A tryptophan lies on the helical face of this target, a sigma factor from Brevundimonas. It shares the site with two phenylalanines, a leucine and several charged side chains.

Target sequence: MIQTFARTVLGFMDGQVSTLQRIRPPVTAMGGEHDRLIEAVALRRDREAFARLFEHFAPRLKAYLMKAGAPAGAAEDFAQDAMLTVWRKAELFDSSKARAATWIFTIAR

Starting binder, a nanobody: EVQLVESGGGLVQAGGSLRLSCVASGITISNGPLAWYRQPPGNERDWVATIIGSSTFYADSVKGRFTVSRDNAKNTLYLQMNSLEPEDTATYYCWDIERNIWGQGTLVTVSS

Modelled complex:
């Protein structure tokens, strides 16, 4: 699932078919909750919203990085760095261009 | 003007307990997510714990032994460390994530 999602993101980042991106509204319903949490962080520095993002994404990022070959400690540290970037740069998130999961996993790359 | 000052480090025997404090001045500590990191001798900094609002998160290596907490009235972040092991020997740092300000660190040495 994560690798399939990453391939979709890479096609999206090619920028060749931006119109198709606008015709994918149903998928954003699940990402819409996380999208709204990032927006709350961006607009209000909402700590509870950030805690929800952290709780959901930090362990998923760690697991992804371990599957890619990182030792558990290093994967843990990288997941933390990615989440800190989300906190600091939440205003750069644009829900019209990417879902929260796509954006957050791109930061972790 | 703005600074974080850790204290409470020292020498402790394995199995012992220690409480670290991180006092903020020039800023209100409750305004941002806060973290504890540690740097073992000769190694890079490792994440220890993060507190975000009322939610706490821990590295697997310290889960169940360490507790992070915040006292907003005292503008202080705490780390309670129980069941200490020699592997916990490190300089411990608090970090105000939003402002990217680190304290100077406090050394914890756990003897076997």
């Amino acid at each position: 699932m994560i690798q399939t999602f990453a391939r979709t993101v890479l096609g999206f980042m090619d920028g060749q078919v931006s119109t198709l991106q606008r015709i994918r509204p149903p998928v954003t319903a699940m990402g819409g909750e996380h999208d709204r949490l990032i927006e709350a962080v961006a607009l209000r520095r909402d700590r509870e919203a950030f805690a929800r993002l952290f709780e959901h994404f930090a362990p998923r990022l760690k697991a992804y990085l371990m599957k890619a070959g990182a030792p558990a400690g290093a994967a843990e540290d990288f997941a933390q760095d990615a989440m800190l970037t989300v906190w600091r740069k939440a205003e750069l998130f644009d829900s019209s261009k990417a879902r929260a999961a796509t954006w957050i996993f791109t930061i972790a790359r | 003007e703005v600074q974080l000052v850790e204290s409470g480090g020292g020498l402790v025997q394995a199995g012992g307990s220690l409480r670290l404090s991180c006092v903020a001045s020039g800023i209100t500590i409750s305004n941002g997510p806060l973290a504890w990191y540690r740097q073992p001798p000769g190694n890079e900094r490792d994440w220890v714990a993060t507190i975000i609002g009322s939610s706490t998160f821990y590295a697997d290596s310290v889960k169940g032994r360490f507790t992070v907490s915040r006292d907003n009235a005292k503008n202080t972040l705490y780390l309670q460390m129980n069941s200490l092991e020699p592997e916990d020997t490190a300089t411990y740092y608090c970090w105000d994530i939003e402002r990217n300000i680190w304290g100077q660190g406090t050394l914890v040495t756990v003897s076997s």

Every structure and every verdict on binding here came from calculation, not measurement. Residues are numbered sequentially along each chain, not by an antibody scheme. All edits were made in the binder, each time on the best design so far, called the template.

## Variant 1: positions 31 and 32

Tyrosines went in place of Asn31 and Gly32 in CDR1. Asn31 had a backbone hydrogen bond with target Arg47, which Gly32 only grazed. Predicted binding was greatly reduced, and the starting design remained the template. No reliable complex emerged; two large rings may have crowded the loop.

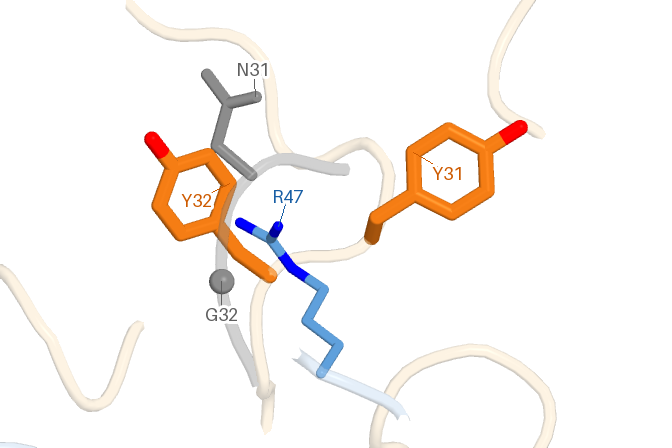
Tyrosines in place of Asn31 and Gly32, overlaid on the template's pose near target Arg47, with old side chains gray, new ones orange and target residues blue. The close-ups each come from a single predicted structure, whose polar contacts are dashed; only those that persist from model to model count as bonds in the text.

## Variant 2: positions 95 and 97

CDR3 received tyrosine in place of Trp95 and alanine in place of Ile97. Both old residues lay against target Leu84, and Ile97 had a backbone hydrogen bond with target Arg88. The calculation strongly favored the pair, which became the template.

Both new residues still touched Leu84, and the bond to Arg88 now came from Tyr95. Binder Tyr37, Glu98 and Asn100 gained contacts with target Asp81, Trp87 and Arg88, respectively, while Asn31 lost its bond. Tyrosine, a ring tipped with a hydroxyl, plausibly suited a spot between leucine and arginine, though neither edit was tested alone.

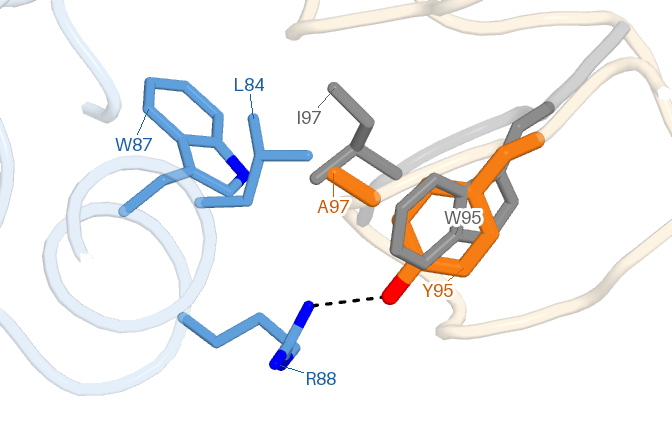
Tyrosine in place of Trp95 and alanine in place of Ile97, with target Leu84, Trp87 and Arg88.

## Variant 3: positions 97 and 99

Isoleucine went in place of Ala97, which touched target Leu84, and tyrosine in place of Arg99, which had no lasting contact. Predicted binding improved, and both edits were carried forward. Ile97 reached target Trp87 as well as Leu84, suggesting that the larger side chain filled the space better. Tyr99 found no steady partner but may have acted indirectly. Binder Asn31 regained its bond, and Tyr37 lost its own.

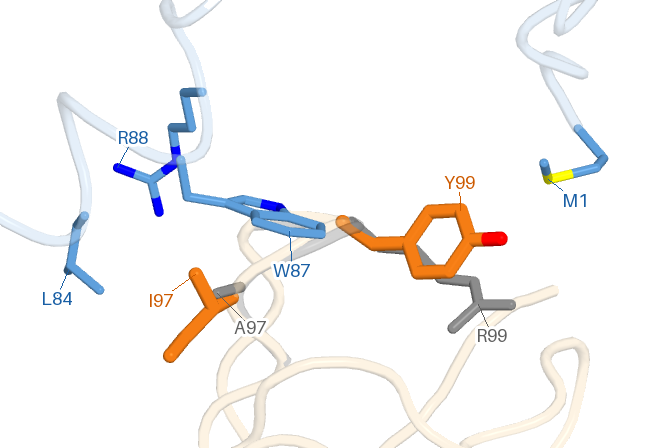
Isoleucine in place of Ala97 and tyrosine in place of Arg99, with target Leu84, Trp87 and Arg88.

## Variant 4: positions 57 and 95

Aspartate went in place of Phe57, a CDR2 residue resting on target Ala51, Phe54 and Glu55, and phenylalanine in place of Tyr95, the partner of target Arg88. The variant fell far behind in the prediction and was dropped. It could not be placed reliably, perhaps because it brought negative charge near Glu55 and removed a hydrogen-bonding hydroxyl.

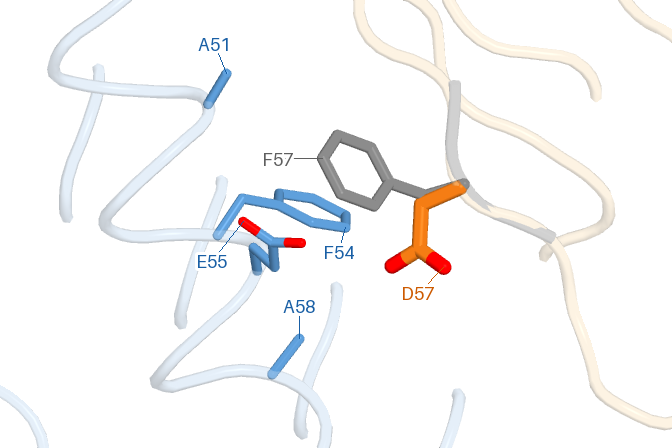
Aspartate in place of Phe57, overlaid near target Ala51, Phe54 and Glu55.

## Variant 5: positions 33 and 95

The edits were phenylalanine in place of Pro33, which lay against target Phe50 and Trp87, and tryptophan in place of Tyr95, bonded to target Arg88. Predicted binding was essentially unchanged, so the template stood. Phe33 met the same two rings, while Trp95 traded the bond for contact with target Leu84. Both positions seemed to allow some variety, unless opposing effects cancelled.

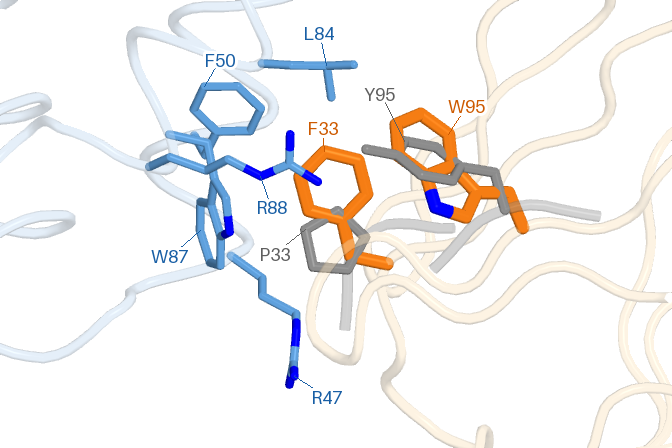
Phenylalanine in place of Pro33 and tryptophan in place of Tyr95, with target Phe50, Leu84, Trp87 and Arg88.

## Variant 6: positions 57 and 95

Glycine went in place of Phe57, which covered target Ala51, Phe54 and Glu55, and histidine in place of Tyr95, bonded to target Arg88. The calculation strongly disfavored the pair, and it was discarded. No dependable pose remained. Glycine has no side chain to cover that surface, and histidine may have been too short to reach Arg88.

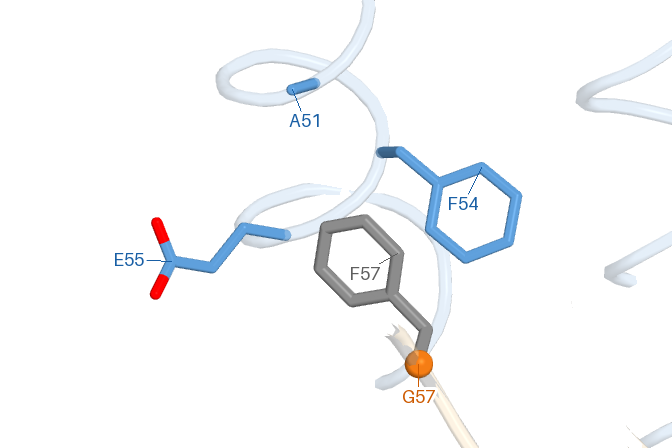
Glycine in place of Phe57, overlaid near target Ala51, Phe54 and Glu55.

## Variant 7: positions 32 and 33

CDR1 received histidine in place of Gly32, which grazed target Arg47, and valine in place of Pro33, which touched target Phe50 and Trp87. This variant came out ahead in the prediction and became the template.

The edited positions kept the same contacts, so these did not explain the gain. Elsewhere, binder Asn31 settled against Arg47, and Tyr37 and Thr50 formed hydrogen bonds to target Gln80, although two CDR3 contacts disappeared. Replacing flexible glycine and rigid proline may have subtly reseated the binder.

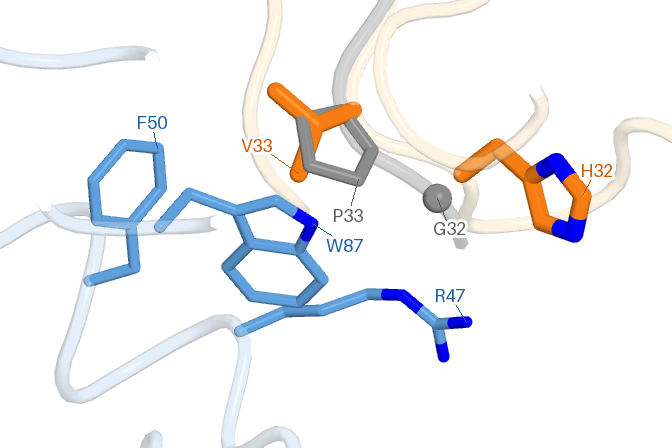
Histidine in place of Gly32 and valine in place of Pro33, with target Arg47, Phe50 and Trp87.

## Variant 8: positions 31 and 57

Methionine went in place of Asn31, the partner of target Arg47, and leucine in place of Phe57, on target Ala51, Phe54 and Glu55. Predicted binding dropped sharply, and the template stayed. The modelled complex was uncertain. Leucine, although hydrophobic, may have been a poor substitute for a flat ring, but methionine could also have contributed.

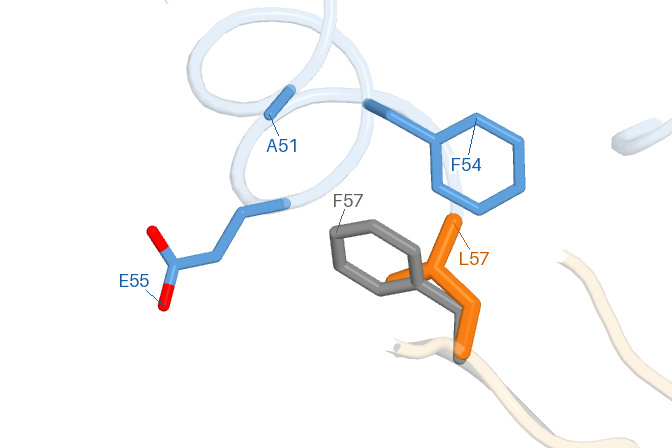
Leucine in place of Phe57, overlaid near target Ala51, Phe54 and Glu55.

## Variant 9: positions 52 and 57

CDR2 received proline in place of Ile52 and isoleucine in place of Phe57. Ile52 had nestled among target Arg47, Phe50, Ala51 and Phe54, sharing the last two with Phe57. The pair was heavily disfavored by the calculation and set aside. No trustworthy pose was found, plausibly because both residues covering one hydrophobic patch had changed shape.

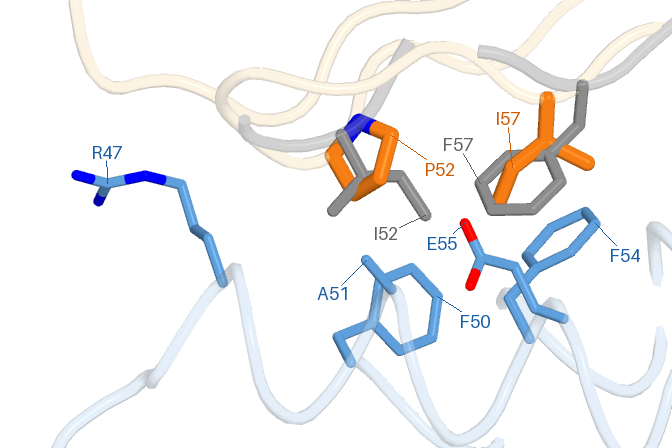
Proline in place of Ile52 and isoleucine in place of Phe57, with target Arg47, Phe50, Ala51, Phe54 and Glu55.

## Variant 10: positions 33 and 57

Tyrosine went in place of Val33, against target Phe50 and Trp87, and leucine in place of Phe57, against target Ala51, Phe54 and Glu55. The prediction put this variant far behind, and it was not kept. Its placement was unreliable. Since position 33 had accepted a ring in variant 5, leucine was the likelier cause.

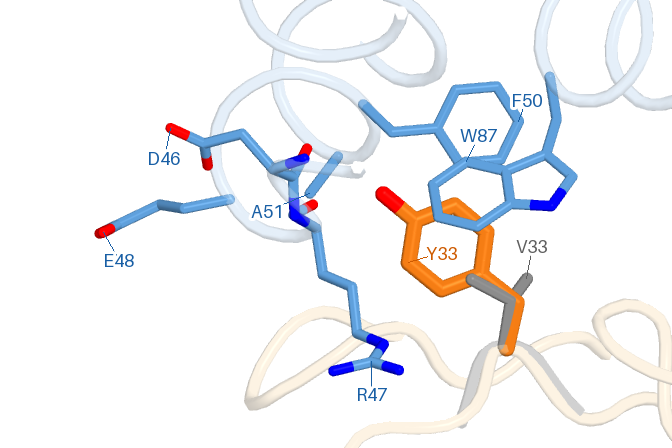
Tyrosine in place of Val33, overlaid near target Arg47, Phe50 and Trp87.

## Variant 11: positions 32 and 59

The edits were tryptophan in place of His32 and asparagine in place of Ala59; the old residues only brushed target Arg47 and Glu76, respectively. Predicted binding was reduced, leaving the template as it was. Trp32 had no stable contact, whereas Asn59 lay against Glu76 and hydrogen-bonded to it. The added contacts did not explain the decline.

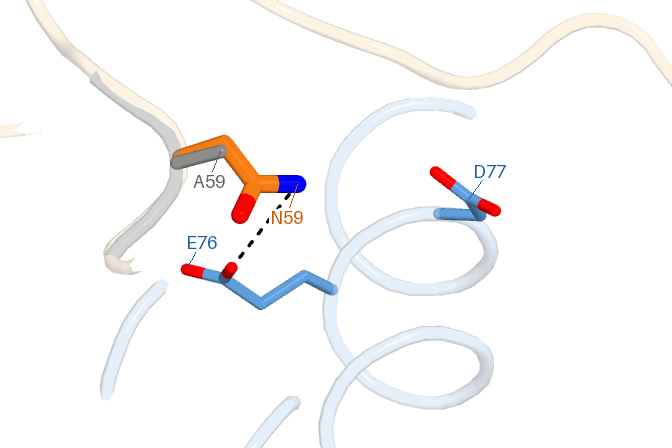
Asparagine in place of Ala59, with target Glu76 and Asp77.

## Variant 12: positions 50 and 57

Asparagine went in place of Thr50, which touched target Phe54 and bonded to Gln80, and histidine in place of Phe57, on target Ala51, Phe54 and Glu55. The calculation strongly disfavored the variant, and neither edit was retained.

The binder shifted, and its Ser54 gained bonds to target Glu48. Asn50 held Gln80 but left Phe54, and His57 lost Ala51. More polar side chains probably suited this hydrophobic patch less well.

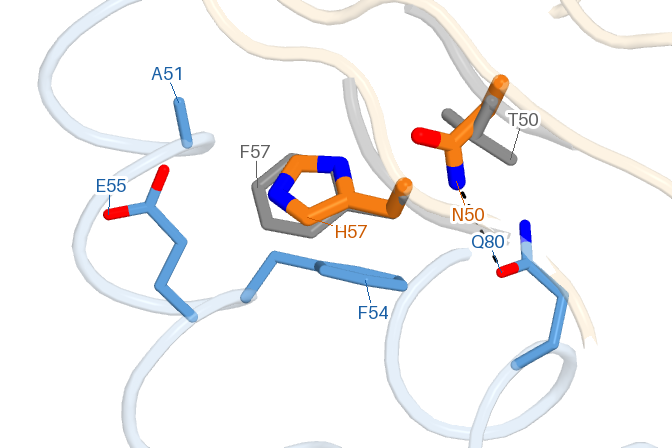
Asparagine in place of Thr50 and histidine in place of Phe57, with target Ala51, Phe54, Glu55 and Gln80.

## Variant 13: positions 52 and 57

Valine went in place of Ile52 and tyrosine in place of Phe57, both old residues having touched target Ala51 and Phe54. Predicted binding was greatly reduced, and the pair was dropped. No convincing complex formed, although the edits only removed a carbon and added a hydroxyl. The fit appeared exacting at one or both positions.

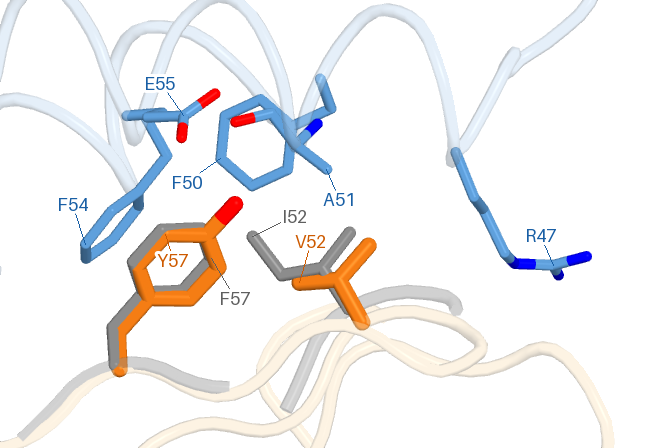
Valine in place of Ile52 and tyrosine in place of Phe57, overlaid near target Phe50, Ala51, Phe54 and Glu55.

## Variant 14: positions 31 and 32

CDR1 received aspartate in place of Asn31, which leaned on and bonded to target Arg47, and leucine in place of His32, which skimmed it. The variant came out behind in the prediction and was not adopted. Leu32 still skimmed Arg47, while Asp31 kept only the backbone bond. No salt bridge formed despite the opposite charges, so the lost packing may have gone uncompensated.

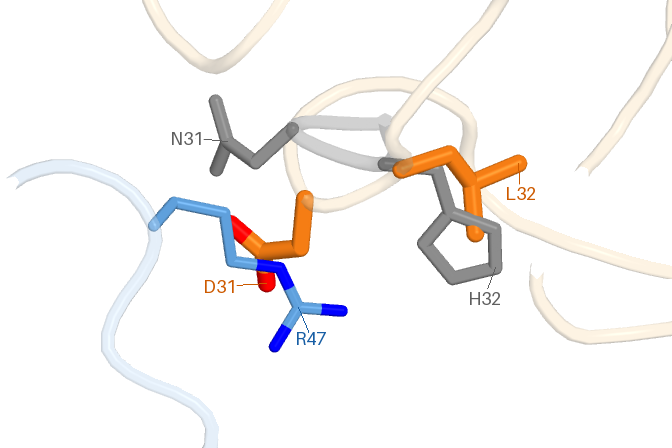
Aspartate in place of Asn31 and leucine in place of His32, with target Arg47.

## Variant 15: positions 52 and 59

Histidines went in place of Ile52, among target Arg47, Phe50, Ala51 and Phe54, and Ala59, at the edge of target Glu76. The template remained far ahead in the prediction. The variant had no reliable pose, possibly because a polar ring fitted poorly where isoleucine had sat.

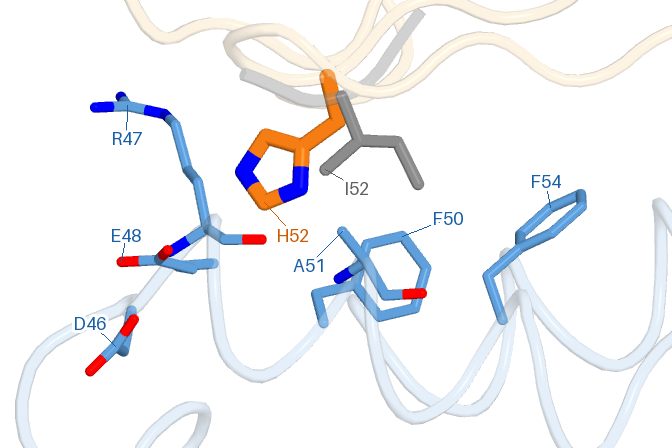
Histidine in place of Ile52, overlaid near target Arg47, Phe50, Ala51 and Phe54.

## Variant 16: positions 52 and 98

Valine went in place of Ile52, on the patch around target Phe50, and leucine in place of Glu98, which touched target Trp87 and formed a salt bridge with target Arg47. Predicted binding fell steeply, and both edits were discarded. The binder's position was uncertain; looser packing, loss of the charge pair, or both could have been responsible.

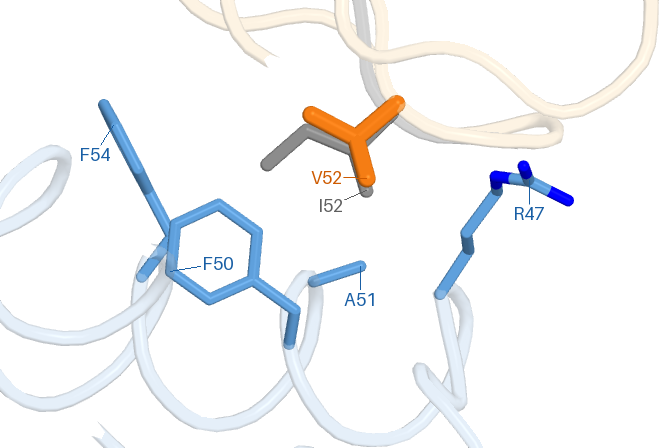
Valine in place of Ile52, overlaid near target Arg47, Phe50, Ala51 and Phe54.

## Variant 17: positions 95 and 97

CDR3 received asparagine in place of Tyr95, bonded to target Arg88, and methionine in place of Ile97, against target Leu84. The calculation strongly disfavored the pair, and the template stood. Met97 touched Leu84 and made a backbone bond with Arg88, but Asn95 had no steady partner, probably being too short. Binder Val33 lost target Trp87, and Tyr37 and Thr50 lost their bonds to target Gln80.

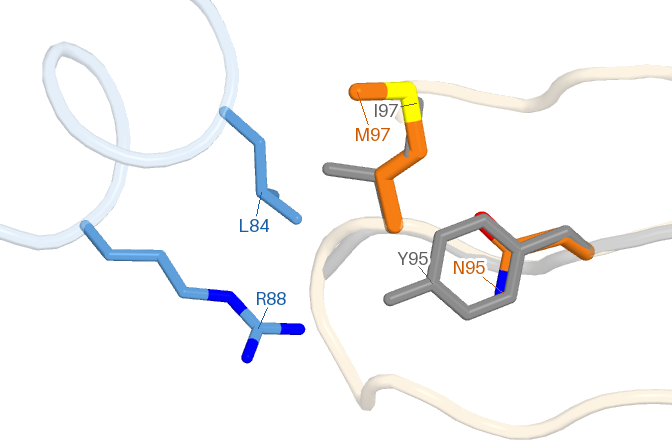
Asparagine in place of Tyr95 and methionine in place of Ile97, with target Leu84 and Arg88.

## The resulting design

Variant 7 was the best overall, with predicted binding greatly improved over the start and a confidently modelled interface. It carried histidine in place of Gly32, valine in place of Pro33, tyrosine in place of Trp95 and tyrosine in place of Arg99.

Final sequence: EVQLVESGGGLVQAGGSLRLSCVASGITISNHVLAWYRQPPGNERDWVATIIGSSTFYADSVKGRFTVSRDNAKNTLYLQMNSLEPEDTATYYCYDIEYNIWGQGTLVTVSS

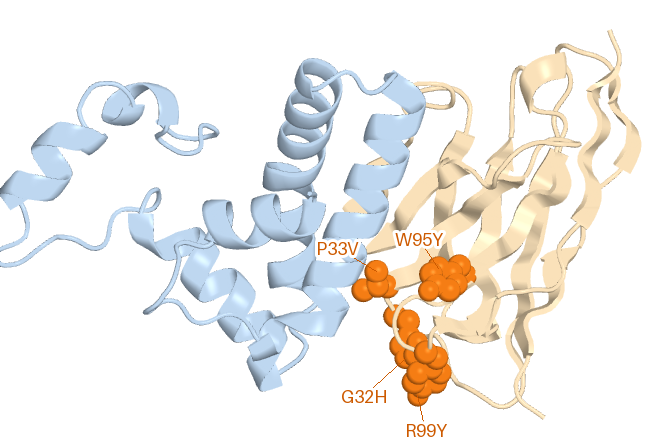
The final complex, with the target pale blue, the binder pale orange and side chains that differ from the start as orange spheres.

Because edits came in pairs, preferences at single positions remain inferences. The predictions favored keeping binder Ile52 and Phe57 on the hydrophobic patch around target Ala51 and Phe54: every variant that altered either fell far behind, even with similar side chains. They also favored a nonpolar residue such as valine at position 33 against target Phe50 and Trp87, isoleucine at 97 against target Leu84, and a large aromatic at 95, where tyrosine could bond to target Arg88.

Around this core, the favored design paired binder Asn31 and Glu98 with target Arg47, binder Tyr37, Trp47 and Thr50 with target Gln80, and binder Asp60 with target Lys62, although the framework positions were never varied. The predictions argued against small or polar replacements at 52 and 57, bulky ones at 31, short ones at 95, and accepting a new hydrogen bond at the cost of hydrophobic packing.